Designing an antibody Fv against a putative gamma-glutamylcyclotransferase

An arginine on a target helix meets both chains of the starting antibody, which hydrogen-bond to it and lean against it. The target is a putative gamma-glutamylcyclotransferase from Chloroflexota. All structures and binding outcomes here are predicted, and none is measured.

Target sequence: MMEKLFAYGTLCDPATQERLLGRTLGAGCPDTLRGYRLSRLRGIHTDYTIVQPQAGSTVSGTRYEVTDEELALLDAYEGEAYQRVSVTLISKTRAWLYCENPRSRFSHHIEPLESN

Starting Fv: VH: QVQLVQSGAEVKKPGASVKVSCKASGYTSTNNLISWVRQAPGQGIEWMGWIILDSGISNYAQKVQGRVTMTTDRSTSTAYMDLRSLRSDDTAVYYCARFAIERESPDNFYYIIDVWGQGTTVTVSS VL: DVVMTQSPLSLPVTLGQPASISCRSSQSLVYGDGNNFLNWFQQRPGQSPRRLIYKASNRDSGVPDRFSGSGSGTDFTLKISRVEAEDVGFYYCMQSMFIRPTFGGGTKVEIK

In silico complex, binder last:
């Protein structure tokens, strides 16, 4: 029933959590994802945060506990540009991650952020 | 273009069950939700729950928790609401409605209820 | 859950005169860039609900200019500038800010 989620963008905002899931997820645990880089997905009015596979890169974020029901809502919220995959974090914890969906029509709208 | 067509009226005795269907047509996305509400005679609208059409994952209102089961048949694009252990105060018109998340930006999203079924009258009487 | 409170419960009006319906939420419905996530629905006798107003003040497609929505935070108003016979029915507010939608108790508009 409880799953682990690694979040790195707007899902870390307690106000977004309350609106989308009906609760806050708590403080969570800081963690780090290896082998991915933080990028931006260009939108019409704003850009979105997204991660793409990239050897040698890391992404800082927060690990939360969520239910399967909450994951289904997050799948609808993240939309076509994202896919959900299972990853192992630096903490050795397995968690779900929303990352680039390379089959998306929007994949060519993604630009790397400068990591340094 | 999206239409929701519900099953016909039902008359039931207390303690029975009812299963209302809601056939969706014109959907182009698999991640839309179907929300179920009811409206007792002379009363307001009461939310009962929602179900994700693609996955069958559901969430129920506390008042009906334990008595309701919502399911889907993806092959026919049909959602079902099964209410058990009926009481006279379950007499109502039951509606399904399209329920979706509209996201304009990372911080600016809201829920849409925009297409409603025609309603299914369920009468519970002895 | 967010509690939505409407007043009045019954609103008899004279044709051609204005009508006003109030809706109050137990929590603020303002988020992000200042949008208010409140909707108004009309339910004519024997029909399913139909959305009139979204984001507190935006008329849905095909909704006549005589309908207007206003308000912010926790207090919202639906106004009908000149009531017509076809406006008879029930009106509901609904918050669309949170995952579990909640509705006001409704206001019956009828011609006196």
């Amino acid at each position: 029933m409880m799953e682990k989620l690694f979040a790195y963008g707007t899902l870390c905002d307690p106000a977004t959590q309350e609106r989308l899931l009906g609760r806050t997820l708590g403080a969570g645990c800081p963690d780090t994802l290896r082998g991915y880089r933080l990028s931006r997905l260009r939108g019409i009015h704003t850009d979105y945060t997204i991660v793409q596979p990239q050897a040698g890169s890391t992404v800082s974020g927060t690990r939360y506990e969520v239910t399967d029901e909450e994951l289904a809502l997050l799948d609808a919220y993240e939309g076509e540009a994202y896919q959900r995959v299972s990853v192992t974090l630096i903490s050795k914890t397995r968690a779900w991650l929303y990352c680039e969906n390379p089959r998306s029509r929007f994949s060519h709208h993604i630009e790397p952020l400068e990591s340094n | 273009q999206v239409q929701l067509v519900q099953s016909g009226a039902e008359v039931k005795k207390p303690g029975a069950s009812v299963k209302v269907s809601c056939k969706a047509s014109g959907y182009t996305s698999t991640n839309n939700l179907i929300s179920w509400v009811r409206q007792a005679p002379g009363q307001g609208i009461e939310w009962m729950g929602w179900i994700i059409l693609d996955s069958g994952i559901s969430n129920y209102a506390q008042k009906v928790q334990g008595r309701v089961t919502m399911t889907t048949d993806r092959s026919t694009s049909t959602a079902y609401m099964d209410l058990r252990s009926l009481r006279s105060d379950d007499t109502a018109v039951y509606y399904c409605a399209r329920f979706a998340i509209e996201r304009e930006s990372p911080d600016n999203f809201y829920y849409i209820i925009d297409v409603w079924g025609q309603g299914t009258t369920v009468t519970v009487s002895s | 859950d967010v509690v939505m409170t409407q007043s009045p419960l019954s609103l008899p009006v004279t044709l051609g005169q204005p009508a006003s319906i109030s809706c109050r939420s137990s929590q603020s419905l303002v988020y992000g860039d200042g949008n208010n996530f409140l909707n108004w629905f009309q339910q004519r006798p024997g029909q399913s609900p139909r959305r009139l107003i979204y984001k507190a003040s935006n008329r849905d497609s095909g909704v006549p200019d005589r309908f207007s929505g206003s308000g912010s935070g926790t207090d919202f108003t639906l106004k009908i500038s000149r009531v017509e016979a076809e406006d008879v029915g029930f009106y509901y507010c609904m918050q669309s800010m949170f995952i579990r939608p909640t509705f006001g108790g409704g206001t019956k508009v009828e011609i006196k």

Numbering runs sequentially along each chain. Binder residues carry VH or VL; all others, such as that arginine, Arg19, belong to the target. Each design is built on and compared with the template, the best design so far.

1. Problem: VL Phe98, in CDR-L3, rests against Glu18 and Arg19. In what direction, if any, would VL p.Phe98Tyr move predicted binding? Solution: It stays about where it is, so the template stands. Tyrosine touches the same residues, and its added hydroxyl appears to find no partner.

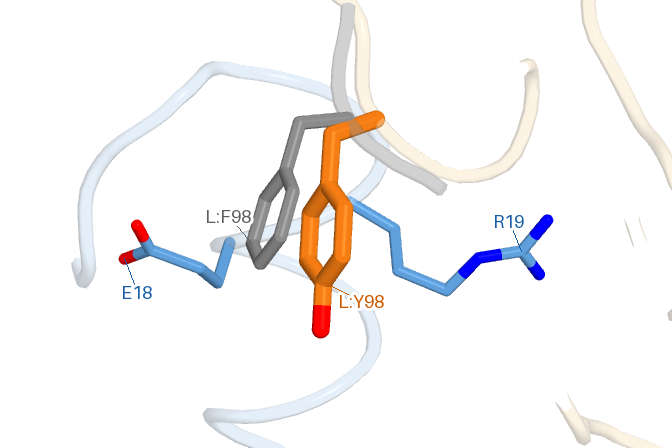
VL p.Phe98Tyr beside Glu18 and Arg19, with the old side chain gray, the new one orange and target residues blue. Each close-up shows one of several predicted models, with close polar atoms joined by dashes; a bond that most other predictions lack is treated as absent in the text.

2. Problem: Next to VL Phe98, VL Ile99 makes a backbone-to-backbone hydrogen bond with Arg19 and touches Leu20, Leu21 and Leu73. Is VL p.Phe98Leu + p.Ile99Arg a help, a hindrance, or neither? Solution: A predicted hindrance, and it is dropped. The complex cannot be modelled reliably. A charge among leucines is plausibly costly, but the lost ring could also matter.

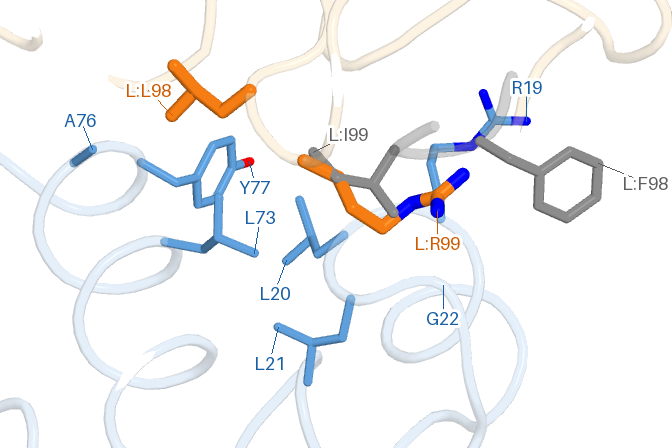
VL p.Phe98Leu + p.Ile99Arg with Arg19, Leu20, Leu21 and Leu73.

3. Problem: VH Pro106, in CDR-H3, lies against Thr10 and Tyr48 and has a backbone hydrogen bond to Tyr77. Does VH p.Pro106Glu improve affinity? Solution: Yes, predicted affinity improves, and this becomes the template. Glutamate keeps those contacts, hydrogen-bonds to the backbone and side chain of Thr49, and adds a backbone bond to Thr10. VH Asp107 also meets Thr10, while VL Tyr31 loses its bond to Thr16. The gain probably reflects what proline lacks: a carboxylate and a backbone NH.

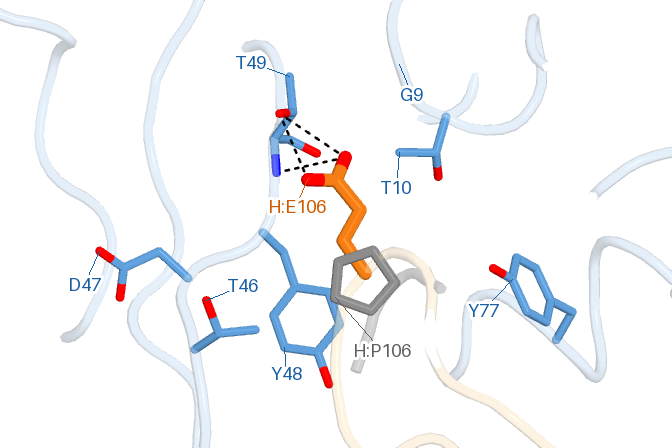
VH p.Pro106Glu among Thr10, Tyr48, Thr49 and Tyr77.

4. Problem: VH Phe109 covers Arg19, Leu20 and Tyr77, with a backbone bond to Arg19. VL Tyr31, in CDR-L1, touches Ala15 and Arg19. Which way, if any, would VH p.Phe109Trp + VL p.Tyr31Met move binding? Solution: Downward in the prediction, so neither is kept. Tryptophan preserves the old contacts, but methionine misses Ala15 and VH Asp107 leaves Thr10. Either the larger ring or the loss of tyrosine could be responsible.

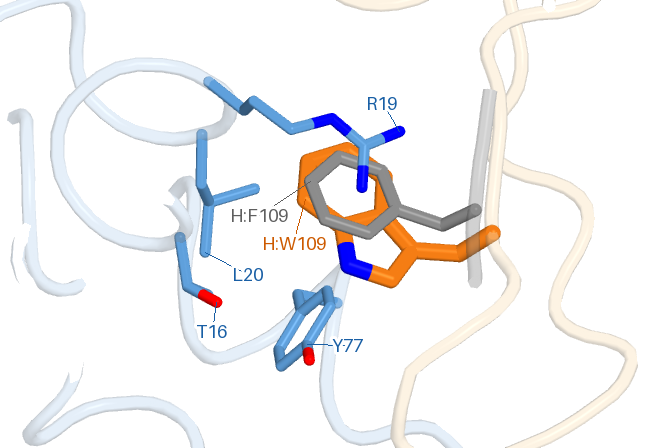
VH p.Phe109Trp with Arg19, Leu20 and Tyr77.

5. Problem: VL Ser96, in CDR-L3, only grazes Arg19. What is your verdict on VL p.Ser96Asp? Solution: A hindrance to predicted binding, and the template stays. No trustworthy pose emerges, so contacts cannot explain the result. An acid near arginine looks attractive, but a charge here may disturb the loop.

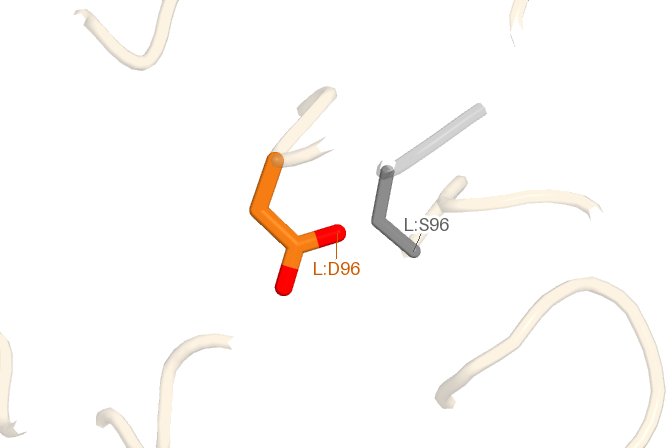
VL p.Ser96Asp, with no target residue close enough to be drawn.

6. Problem: VH Tyr111, in CDR-H3, hydrogen-bonds to the backbone of Arg19. Can you tell whether VH p.Tyr111Phe improves affinity? Solution: Yes, computed affinity rises, and the change is carried forward. The ring now lies against Leu20, and VH Phe109 gains contact with Thr16. Nonpolar contact here seems to be worth more than the hydroxyl's bond.

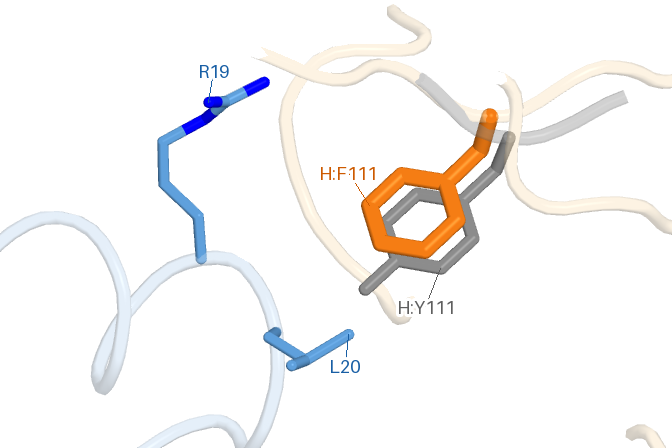
VH p.Tyr111Phe beside Arg19 and Leu20.

7. Problem: VL Met97 leans on Arg19 and bonds to it through its backbone, while VL Pro101 has no lasting target contact. In what direction, if any, would VL p.Met97Phe + p.Pro101Leu move binding? Solution: Upward, as modelled, and both join the template. Phenylalanine repeats methionine's contacts, and leucine stays off the target. VH Ile101 gains Leu73, while VL Tyr31 loses its hold on Asp13, Ala15 and Arg19. These contacts do not explain the gain, and neither change can be credited alone.

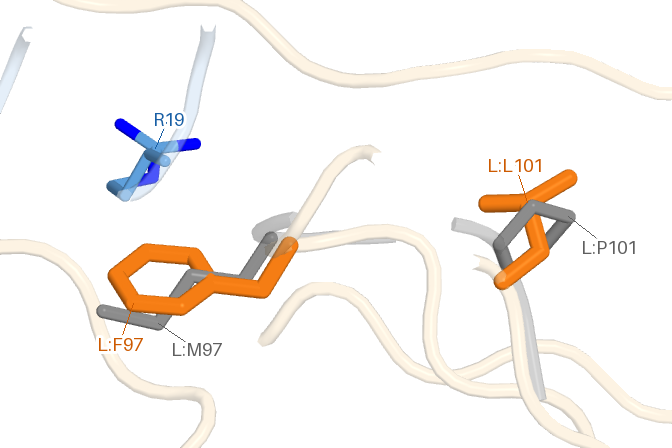
VL p.Met97Phe + p.Pro101Leu with Arg19.

8. Problem: VH Arg103, in CDR-H3, lies along Tyr48 and Tyr77 and forms a salt bridge with Glu78. Would VH p.Arg103Trp help, hinder, or do neither? Solution: It is predicted to hinder greatly and is discarded. Tryptophan touches both tyrosines but cannot form the bridge. VH Asn108 gains a bond to Arg19, yet VH Ile101 leaves Leu73, VH Ser105 leaves Thr46, and VH Glu106 loses its backbone bond to Thr10. The loop may need arginine's long, flexible, charged side chain to sit properly.

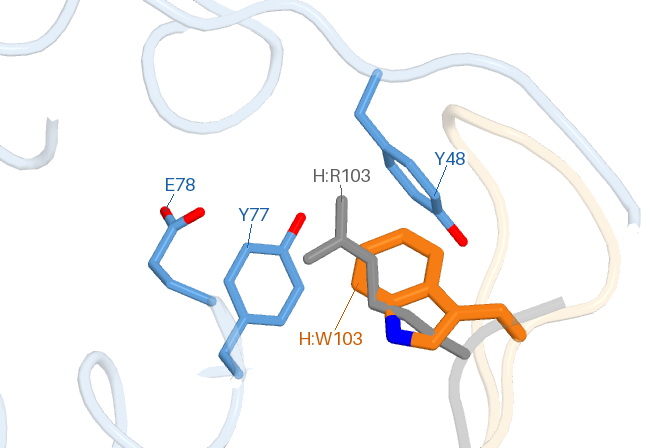
VH p.Arg103Trp with Tyr48, Tyr77 and Glu78.

9. Problem: VH Ile52, in CDR-H2, touches Ala72 on a target helix. Does VH p.Ile52Asn improve affinity? Solution: Yes, expected affinity improves, giving a new template. Asparagine hydrogen-bonds to the backbone of Ala72. VH Asn31 now meets Asp75, VH Leu33 meets Ala76, and VH Trp50 meets Ala72, suggesting that the amide lets the helix settle closer. The bridge from VH Arg103 to Glu78 disappears, so its loss alone is unlikely to explain design 8.

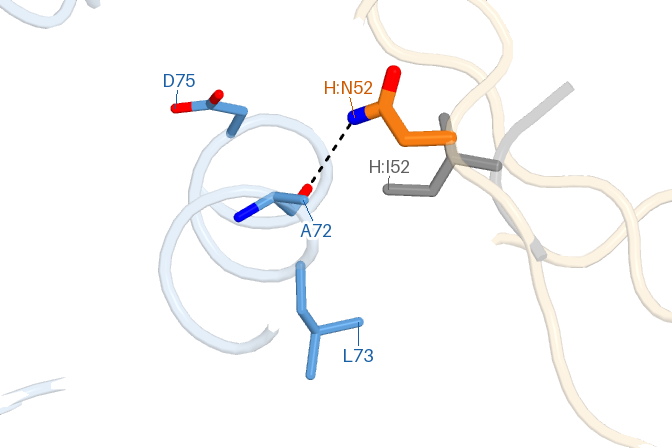
VH p.Ile52Asn beside Ala72, Leu73 and Asp75.

10. Problem: VH Phe109 still spans Arg19, Leu20 and Tyr77, with its backbone bonded to Arg19. Where would VH p.Phe109Val take binding? Solution: Far downward in the prediction, and it is not kept. Valine touches Leu20 and Tyr77 but loses Arg19 entirely. VL Phe97 also loses its bond to Arg19, and VH Glu106 loses a salt bridge that the template makes with Arg40. New contacts elsewhere, including VH Phe111 against Arg19, do not compensate. Phenylalanine's size and shape probably hold Arg19 in place for its other partners.

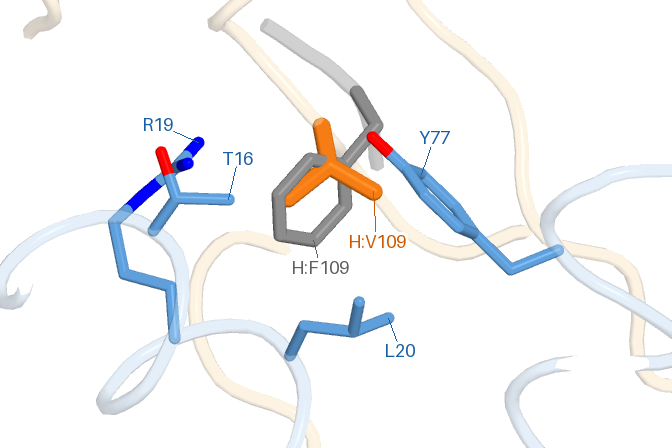
VH p.Phe109Val with Arg19, Leu20 and Tyr77.

11. Problem: VH Glu106 bonds to Thr10 and Thr49, touches Tyr48 and pairs with Arg40. Is VH p.Glu106Asp a help, a hindrance, or neither? Solution: Neither, really, by prediction, so glutamate stays. The shorter acid misses Arg40 but keeps the rest, and VH Arg103 regains Glu78. The threonine bonds, which both acids make, seem to matter more than reaching Arg40.

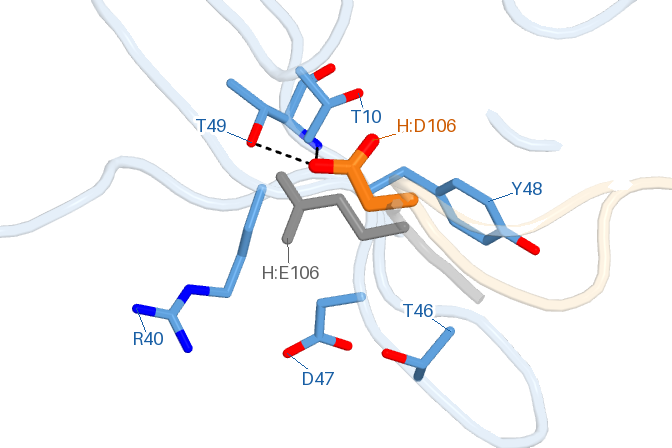
VH p.Glu106Asp with Thr10, Arg40, Tyr48 and Thr49.

12. Problem: VL Arg100, in CDR-L3, hydrogen-bonds to the backbone of Gly22 in a target loop. Does VL p.Arg100Asn improve affinity? Solution: No, predicted affinity is about steady, and the template is unchanged. Asparagine makes no stable contact, which suggests that the bond to Gly22 contributes little.

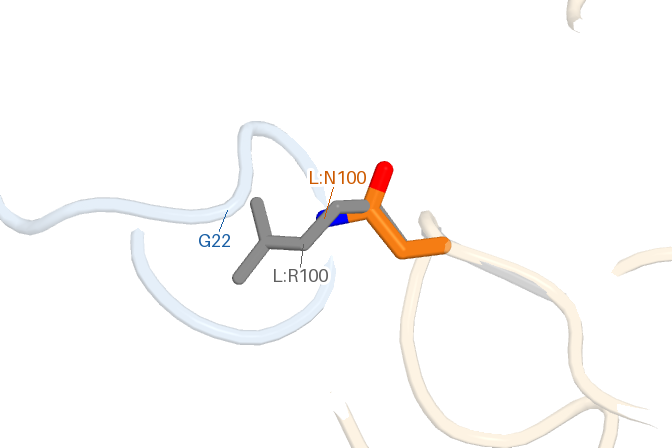
VL p.Arg100Asn near Gly22.

13. Problem: VH Leu33, in CDR-H1, touches Ala76, and VH Phe109 sits against Arg19, Leu20 and Tyr77. Which way, if any, would VH p.Leu33Phe + p.Phe109His move binding? Solution: Steeply downward, as computed, and both are dropped. Histidine keeps the backbone bond to Arg19 and bonds to the backbone of Tyr77, but no longer lies against Arg19 or Leu20. VH Phe33 loses Ala76, and the contacts gained with Ala72 and Asp75 in design 9 vanish. Crowding at the helix, a polar ring beside Leu20, or both may be responsible.

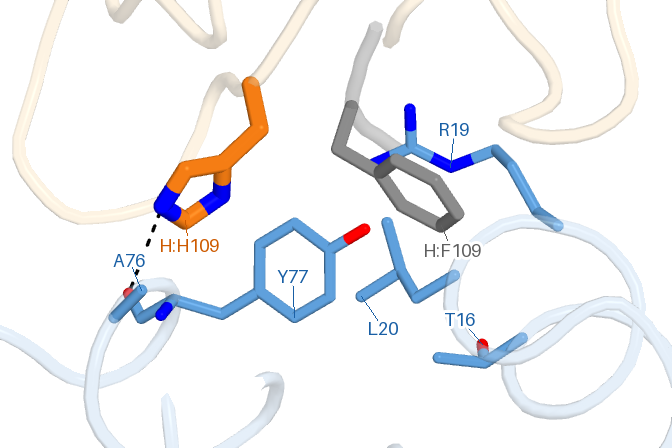
VH p.Phe109His with Arg19, Leu20 and Tyr77.

14. Problem: VH Asn31 touches Asp75, while VH Arg103 lies against Tyr48 and Tyr77 and hydrogen-bonds to the latter. What is your verdict on VH p.Asn31Leu + p.Arg103Asp? Solution: A large predicted hindrance, so the template stands. Leucine only brushes Asp75 and Ala76. Aspartate bonds to Tyr48 but loses Tyr77, and VH Glu106 again loses its backbone bond to Thr10. A short acid near Glu78 is a plausible cause, though the leucine may share the blame.

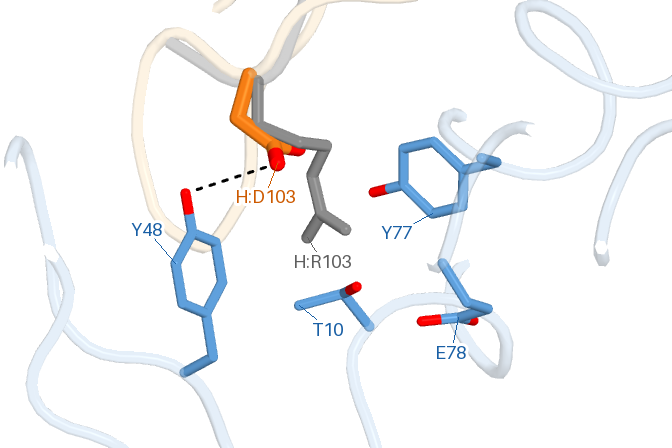
VH p.Arg103Asp with Tyr48, Tyr77 and Glu78.

15. Problem: VH Phe111 rests on Leu20, and VL Tyr31 now only skims Arg19. Does VH p.Phe111Tyr + VL p.Tyr31Asp improve affinity? Solution: No, modelled affinity drops, and neither is kept. Tyrosine touches Leu20 and bonds to its backbone, while aspartate stays clear of the target. VH Arg103 regains Glu78, but VH Glu106 loses Arg40, VH Asp107 loses Thr10, and VH Asn108 loses Arg19. The result agrees with design 6 in disfavoring the hydroxyl, although it does not isolate it.

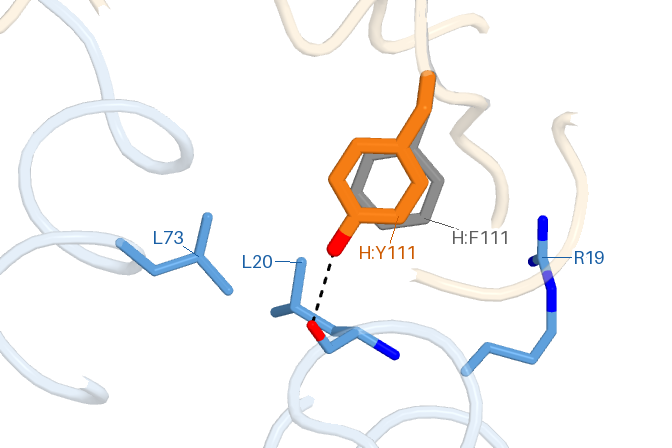
VH p.Phe111Tyr with Arg19, Leu20 and Leu73.

The best overall is design 9, which carries VH p.Ile52Asn + p.Pro106Glu + p.Tyr111Phe and VL p.Met97Phe + p.Pro101Leu. It is predicted to bind far better than the start, with a confidently modelled interface.

Final Fv: VH: QVQLVQSGAEVKKPGASVKVSCKASGYTSTNNLISWVRQAPGQGIEWMGWINLDSGISNYAQKVQGRVTMTTDRSTSTAYMDLRSLRSDDTAVYYCARFAIERESEDNFYFIIDVWGQGTTVTVSS VL: DVVMTQSPLSLPVTLGQPASISCRSSQSLVYGDGNNFLNWFQQRPGQSPRRLIYKASNRDSGVPDRFSGSGSGTDFTLKISRVEAEDVGFYYCMQSFFIRLTFGGGTKVEIK

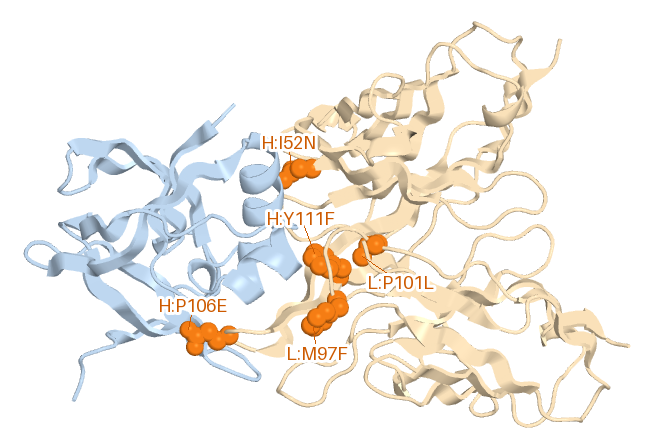
The final complex, with the target pale blue, the binder pale orange and side chains that differ from the start as orange spheres.

The predictions favor a binder that holds Arg19 through the backbones of VH Phe109, VL Phe97 and VL Ile99, and covers Leu20 and Leu73 with nonpolar side chains. They prefer phenylalanine at VH 109 and VH 111, an acid of either length at VH 106 facing Thr49, arginine at VH 103 along Tyr48 and Tyr77, and asparagine at VH 52 for the backbone of Ala72. Tyrosine at VL 98 and asparagine at VL 100 are tolerated.

They disfavor valine at VH 109, tryptophan at VH 103 and aspartate at VL 96. Evidence from paired changes is less certain, but it also warns against arginine at VL 99, aspartate at VH 103, phenylalanine at VH 33, and histidine or tryptophan at VH 109.